Client: The lone tryptophan in this sequence of Neisseria LgtD lies in a loop at the site where a nanobody is modelled to sit.

The target is: MQPLVSVLICAYNVEKYFAQSLSAVVGQTWRNLDILIVDDGSTDGTPAIARRFQEQDGRIRIISNPRNLGFIASLNIGLDELAKSGGGGGIYCAHRCRRYCLPRLD

The starting nanobody is: QWQLVESGGGLVQAGGSLRLSCTASGFTYEIIMMGWYRQTAGNEREWVAFITSGGRTNYADSVKGRFTISRDNAKNTVYLQMNSLKPEDTAVYYCATLELPRGPVPIVFFYWGQGTPVTVSS

Predicted complex (target, then binder):
Amino acid sequence: MQPLVSVLICAYNVEKYFAQSLSAVVGQTWRNLDILIVDDGSTDGTPAIARRFQEQDGRIRIISNPRNLGFIASLNIGLDELAKSGGGGGIYCAHRCRRYCLPRLD
Amino acid sequence: QWQLVESGGGLVQAGGSLRLSCTASGFTYEIIMMGWYRQTAGNEREWVAFITSGGRTNYADSVKGRFTISRDNAKNTVYLQMNSLKPEDTAVYYCATLELPRGPVPIVFFYWGQGTPVTVSS
């Protein structure tokens, strides 16, 4: 039995790329996935894409932020949720020069 | 095929020390963060400490000042030095990694080790 791998997707106004990215995740040959989408108050088609994939794949869970809180907040929200099933909770910044940039701890 | 190998757990008296290590291998993309979670019987896993590829650290309040996380990037290995251990630190300790594929949507793959038991006797 494959170990569980958690996939955390922090989405904000990514309708242009989101379906392709989700297709790549759900199509992974590693099947034992817990897929958590945090929609950070998107104003485009991003939430509809997320729901469409969830209807087709029971491994997908969605959290919707009430407004755009930012990537760091969304990541921490997602990690707190994953802690309930063996994931992590904590504060860190994953906002790099290309995709994440990790902040000071305080 | 990815692999996380933990070691260093065991039985120790309260006030003692243990050093956990975890070596990551077989990952395709950059491991941007490595760290430790722990789980006591009947409870959810809780995070303990994380360290980024750039060396920044973060600790749970319950372990600050007692635990130190460090990383050897050349060996892709993370260490947790646990000092002044208390009975409430008794748990199974899990290595965890965050892998970041390149792409326009932030997608983070989160991997777990098999766990190494730590028992702190009073």

How do they meet?

Consultant: That tryptophan, target W30, lies against binder W2. CDR3 pairs with a target strand, binder P106, V108 and F110 making backbone hydrogen bonds to target C10, L8 and S6. Numbering is sequential along each chain. Every structure and outcome here is computed, and none is confirmed by experiment.

Client: Should T52L/P104M/F109N be considered a gain-of-binding design?

Consultant: No, it is predicted to lose heavily. In CDR3, P104 originally rests on target Y17 and F109 on target V7, while T52 in CDR2 has no steady partner. The variant cannot be placed reliably, so contacts cannot identify the culprit.

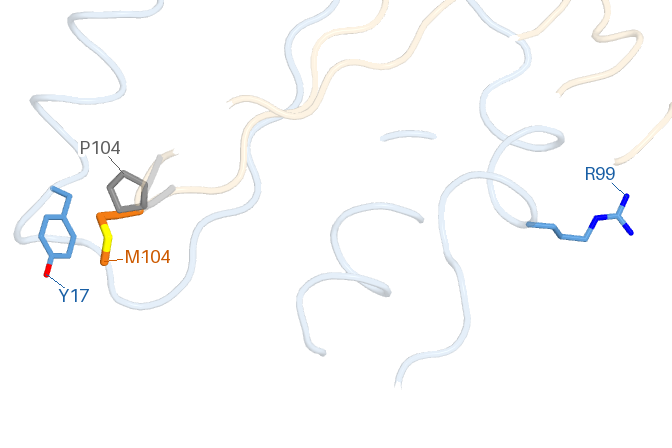
P104M is shown near target Y17 and R99, with the old side chain gray, the new one orange and target residues blue. Dashes in these pictures mark polar contacts in a single prediction; the discussion ignores those that don't recur across predictions.

Client: Good or bad for binding: M33A/N58R/L100M?

Consultant: Good, by prediction, so it becomes the template, the design on which further substitutions are made. In CDR1, A33 keeps only a trace of methionine's contact with target L102. In CDR2, R58 reaches target P103, though near the like charge of target R104. In CDR3, M100 grazes target F71. The pose shifts, and no single substitution can take the credit.

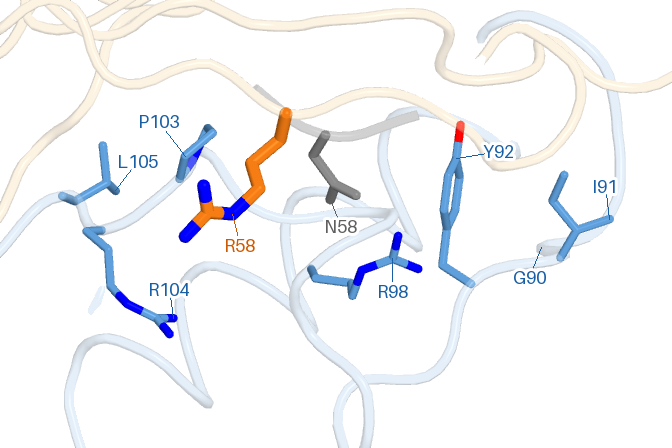
N58R is shown with target G90, P103 and R104.

Client: Can F50M/T52L/F110Y out-bind the template?

Consultant: No, it is predicted to tie. In CDR2, M50 gives up target P103 while L52 picks up target C101, L102 and P103. Binder Y110 keeps its backbone bond and adds target L82. Contacts elsewhere lapse, so gains and losses may cancel.

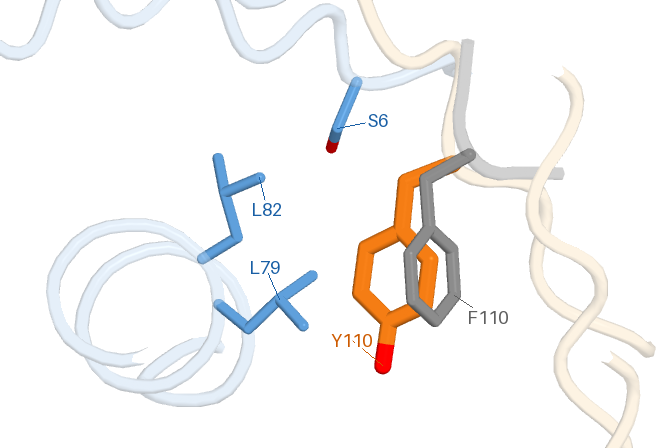
F110Y is shown with target S6, L79 and L82.

Client: Does P106G favour or disfavour binding?

Consultant: It strongly disfavours predicted binding. Proline bonds through its backbone to target C10 and nestles against target F71. Glycine does neither, and binder V105 leaves target Y17. The ring probably supplies both nonpolar surface and stiffness.

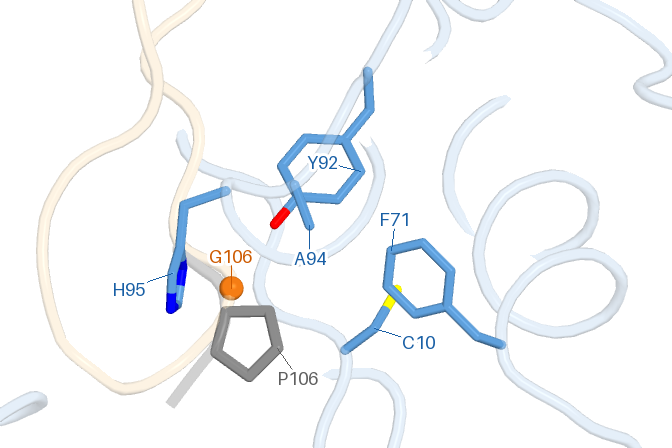
P106G is shown with target C10 and F71.

Client: Would F50L hurt how this binder sticks?

Consultant: No, no real effect is expected. Leucine meets target P103 as phenylalanine does, suggesting that this contact needs no aromatic ring.

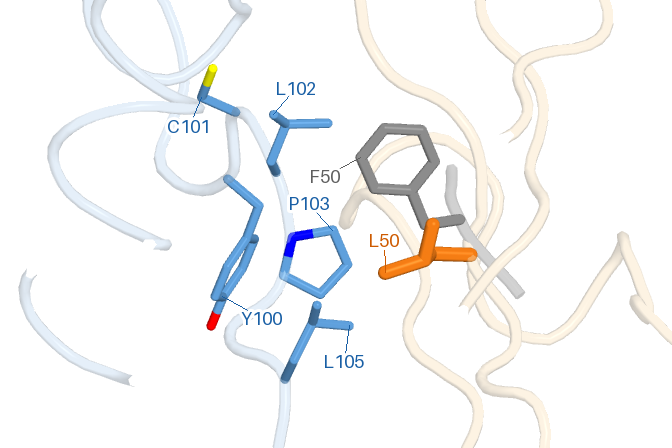
F50L is shown with target L102, P103 and L105.

Client: Does I107L, in CDR3, count as a gain of binding?

Consultant: No, it is predicted to lose binding. Isoleucine touches target I9 and V25, leucine keeps only I9, and neighbouring binder P106 loses its packing against target C10. The two side chains are equal in size, so branching probably matters: isoleucine's beta branch suits an extended strand.

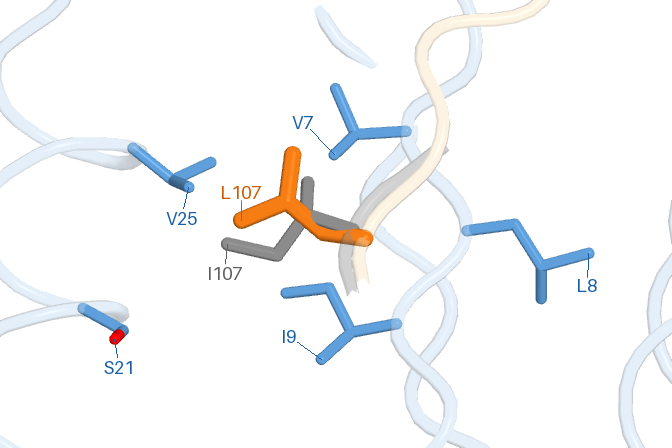
I107L is shown with target I9, S21 and V25.

Client: Is F109Y good or bad for binding?

Consultant: Good, according to the prediction, and it joins the template. The ring stays on target V7, while tyrosine adds packing and a hydrogen bond with target Q28. Its hydroxyl plausibly gives that loop glutamine a polar partner without sacrificing the nonpolar contact.

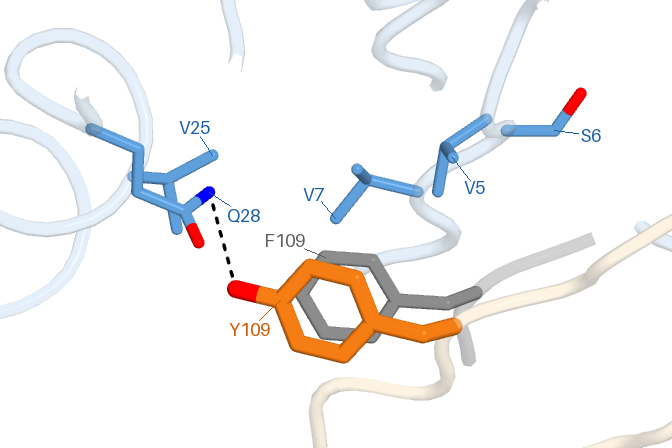
F109Y is shown with target V7 and Q28.

Client: Can R56H, in CDR2, out-bind this template?

Consultant: No, the computed result is a tie. Arginine has no lasting contact and histidine only brushes target Y100, so the position seems peripheral.

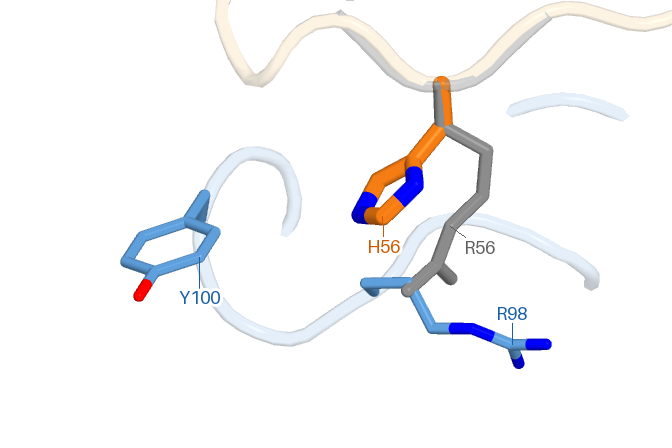
R56H is shown with target R98 and Y100, the old binder laid onto the new pose.

Client: Comment on whether R56S/V108E/F110L favours binding.

Consultant: It sharply disfavours modelled binding, and no dependable pose emerges. In the template, binder V108 covers target L75, and binder F110 covers target S6 and L79. Putting a charge beside those helix leucines and removing the ring could both be costly, but their effects cannot be separated from each other or from R56S.

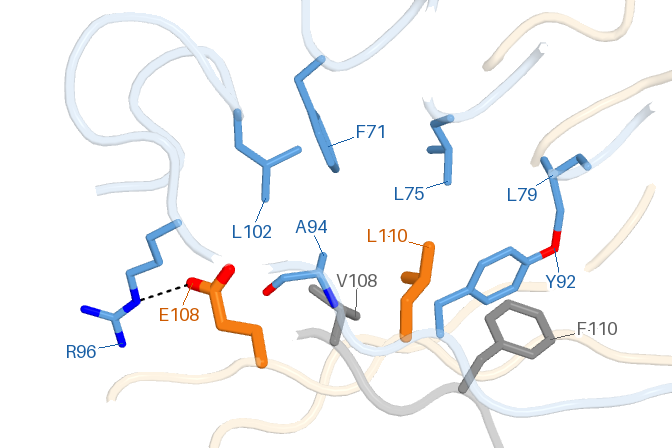
F110L and V108E are shown with target F71, L75 and L79.

Client: Would R58N hurt binding?

Consultant: No, it is actually predicted to help, so the starting asparagine returns to the template. Arginine has no stable partner by now, and asparagine just skims target P103 as the pose shifts. Removing a positive charge near target R104 may help, but the direct contacts explain little.

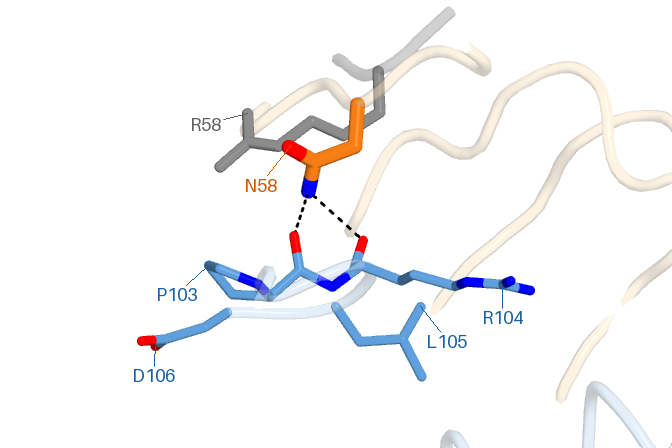
R58N is shown with target P103, R104 and L105.

Client: Is F50I a gain-of-binding design?

Consultant: No, predicted binding drops. Phenylalanine now grazes target L79, whereas isoleucine settles on target P103. The binder moves, and its Y37, L98 and V108 lose their packing on target A83, L79 and L75 respectively. Those helix contacts probably outweigh the one gained.

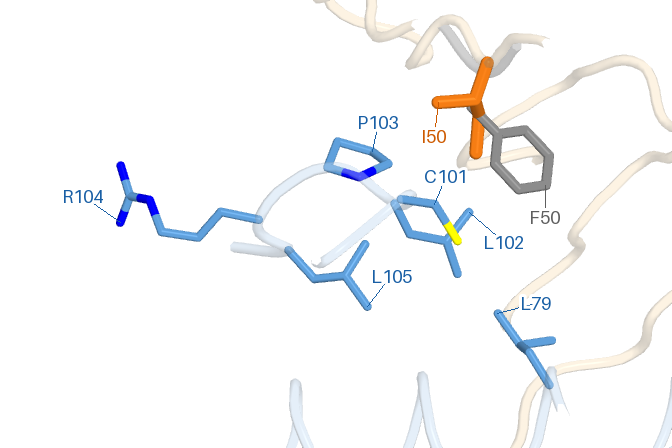
F50I is shown with target L79 and P103.

Client: Good or bad: Y109F?

Consultant: Bad for predicted binding. Phenylalanine touches target V5 and V7 but cannot hydrogen-bond to target Q28, and the same three helix contacts disappear. This reversal supports a role for the hydroxyl.

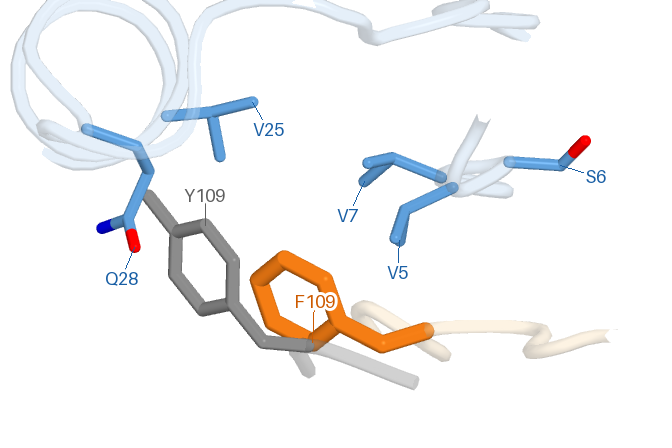
Y109F is shown with target V5, V7 and Q28.

Client: Can A33F/L98A/M100L out-bind the template?

Consultant: No, it is predicted to fall far short. In CDR3, A98 no longer reaches target L79, and L100 trades target F71 for target L105. Binder F33 merely brushes target C97. Losing hold of the helix is a likely cause, though the blame cannot be divided.

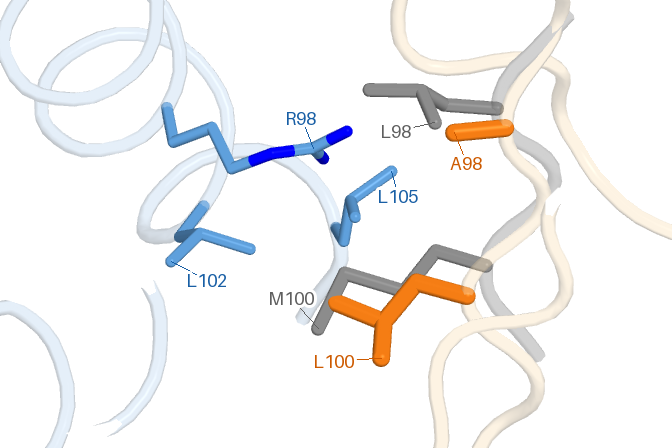
M100L and L98A are shown with target R98, L102 and L105, the old binder laid onto the new pose.

Client: Does V108A favour or disfavour binding?

Consultant: It greatly disfavours computed binding. The backbone bond to target L8 survives, but alanine loses target L75, and binder Y37 and L98 also come off the helix. Strand pairing apparently needs the support of nonpolar bulk here.

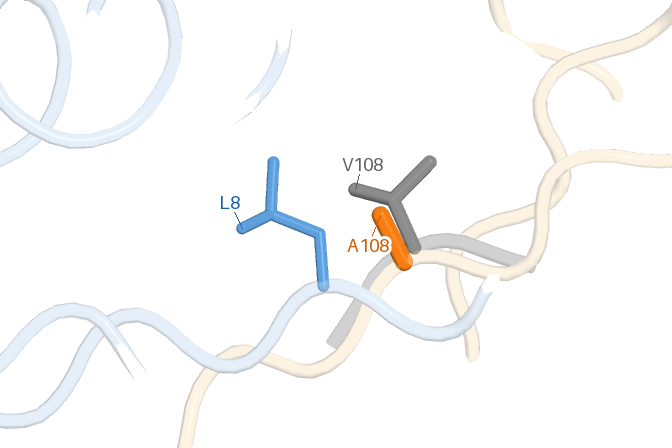
V108A is shown with target L8, the old binder laid onto the new pose.

Client: Would L98I/P106I/F110R hurt how it sticks?

Consultant: Yes, it is predicted to hurt badly. Binder I106 and R110 keep their backbone bonds, but I106 stops packing against target C10, and R110 leaves target L79 and L82 to bond with the backbone of target G89. Binder I98 moves from target L79 to I91. The new loop contacts seem a poor exchange for covering the leucines.

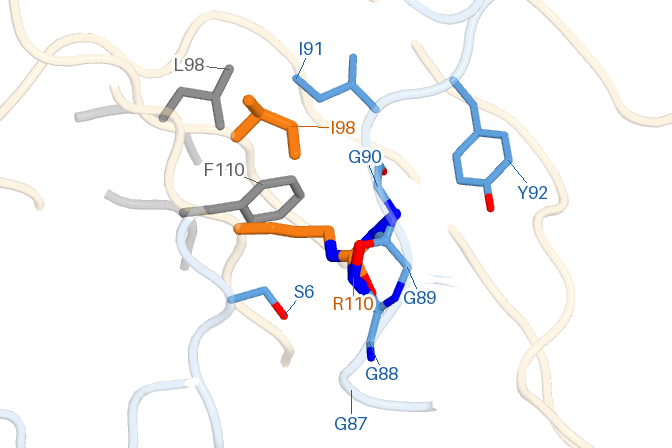
F110R and L98I are shown with target S6, G89 and I91.

Client: Should N58R/L98I/F110M be considered a gain?

Consultant: No, it is expected to lose binding. Binder M110 retains the backbone bond to target S6 but loses target L79 and L82. Binder I98 hardly reaches that L79, and R58 finds no partner. A new hydrogen bond from framework W112 to target S6 apparently fails to compensate.

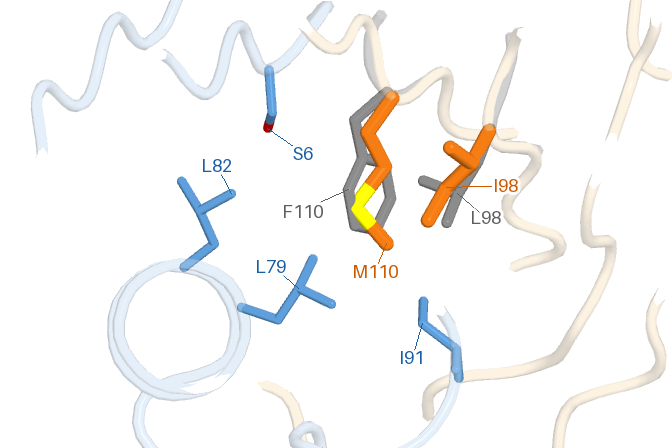
F110M and L98I are shown with target S6, L79 and L82.

Client: Which design comes out best?

Consultant: M33A/L100M/F109Y, which is predicted to bind far better than the start and has a confidently modelled interface.

Its sequence is: QWQLVESGGGLVQAGGSLRLSCTASGFTYEIIAMGWYRQTAGNEREWVAFITSGGRTNYADSVKGRFTISRDNAKNTVYLQMNSLKPEDTAVYYCATLEMPRGPVPIVYFYWGQGTPVTVSS

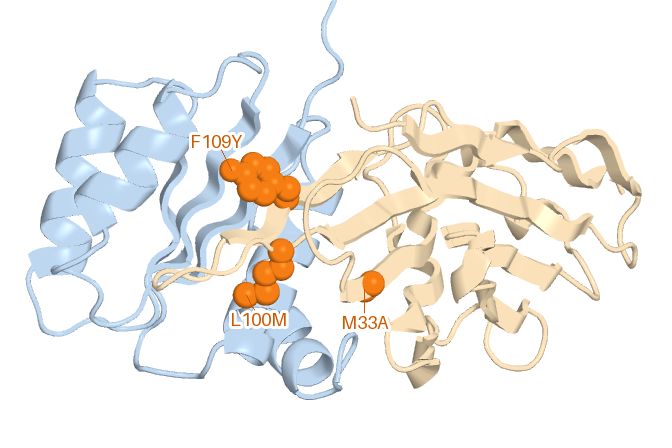
The final complex is shown with the target pale blue, the binder pale orange and the side chains of M33A/L100M/F109Y as orange spheres.

Client: So what does this target want from a binder?

Consultant: The predictions favour a CDR3 strand that pairs with target S6, L8 and C10 and carries fitted side chains on both faces. Toward the helix bearing target F71, L75, L79 and L82, they favour rigid P106, branched V108 and an aromatic ring at binder 110, supported by binder L98 and M100. Of these, only 106 and 108 are tested alone. On the other face, they favour beta-branched I107 against target I9, and Y109, which covers target V7 and hydrogen-bonds to target Q28.

Binder position 56 tolerates histidine, and 50 tolerates leucine, though isoleucine there fares worse in a later template. Asparagine is preferred to arginine at binder 58. Above all, the predictions argue against glycine at 106 and alanine at 108, and designs that include a charge at 108 or 110 also fare very poorly.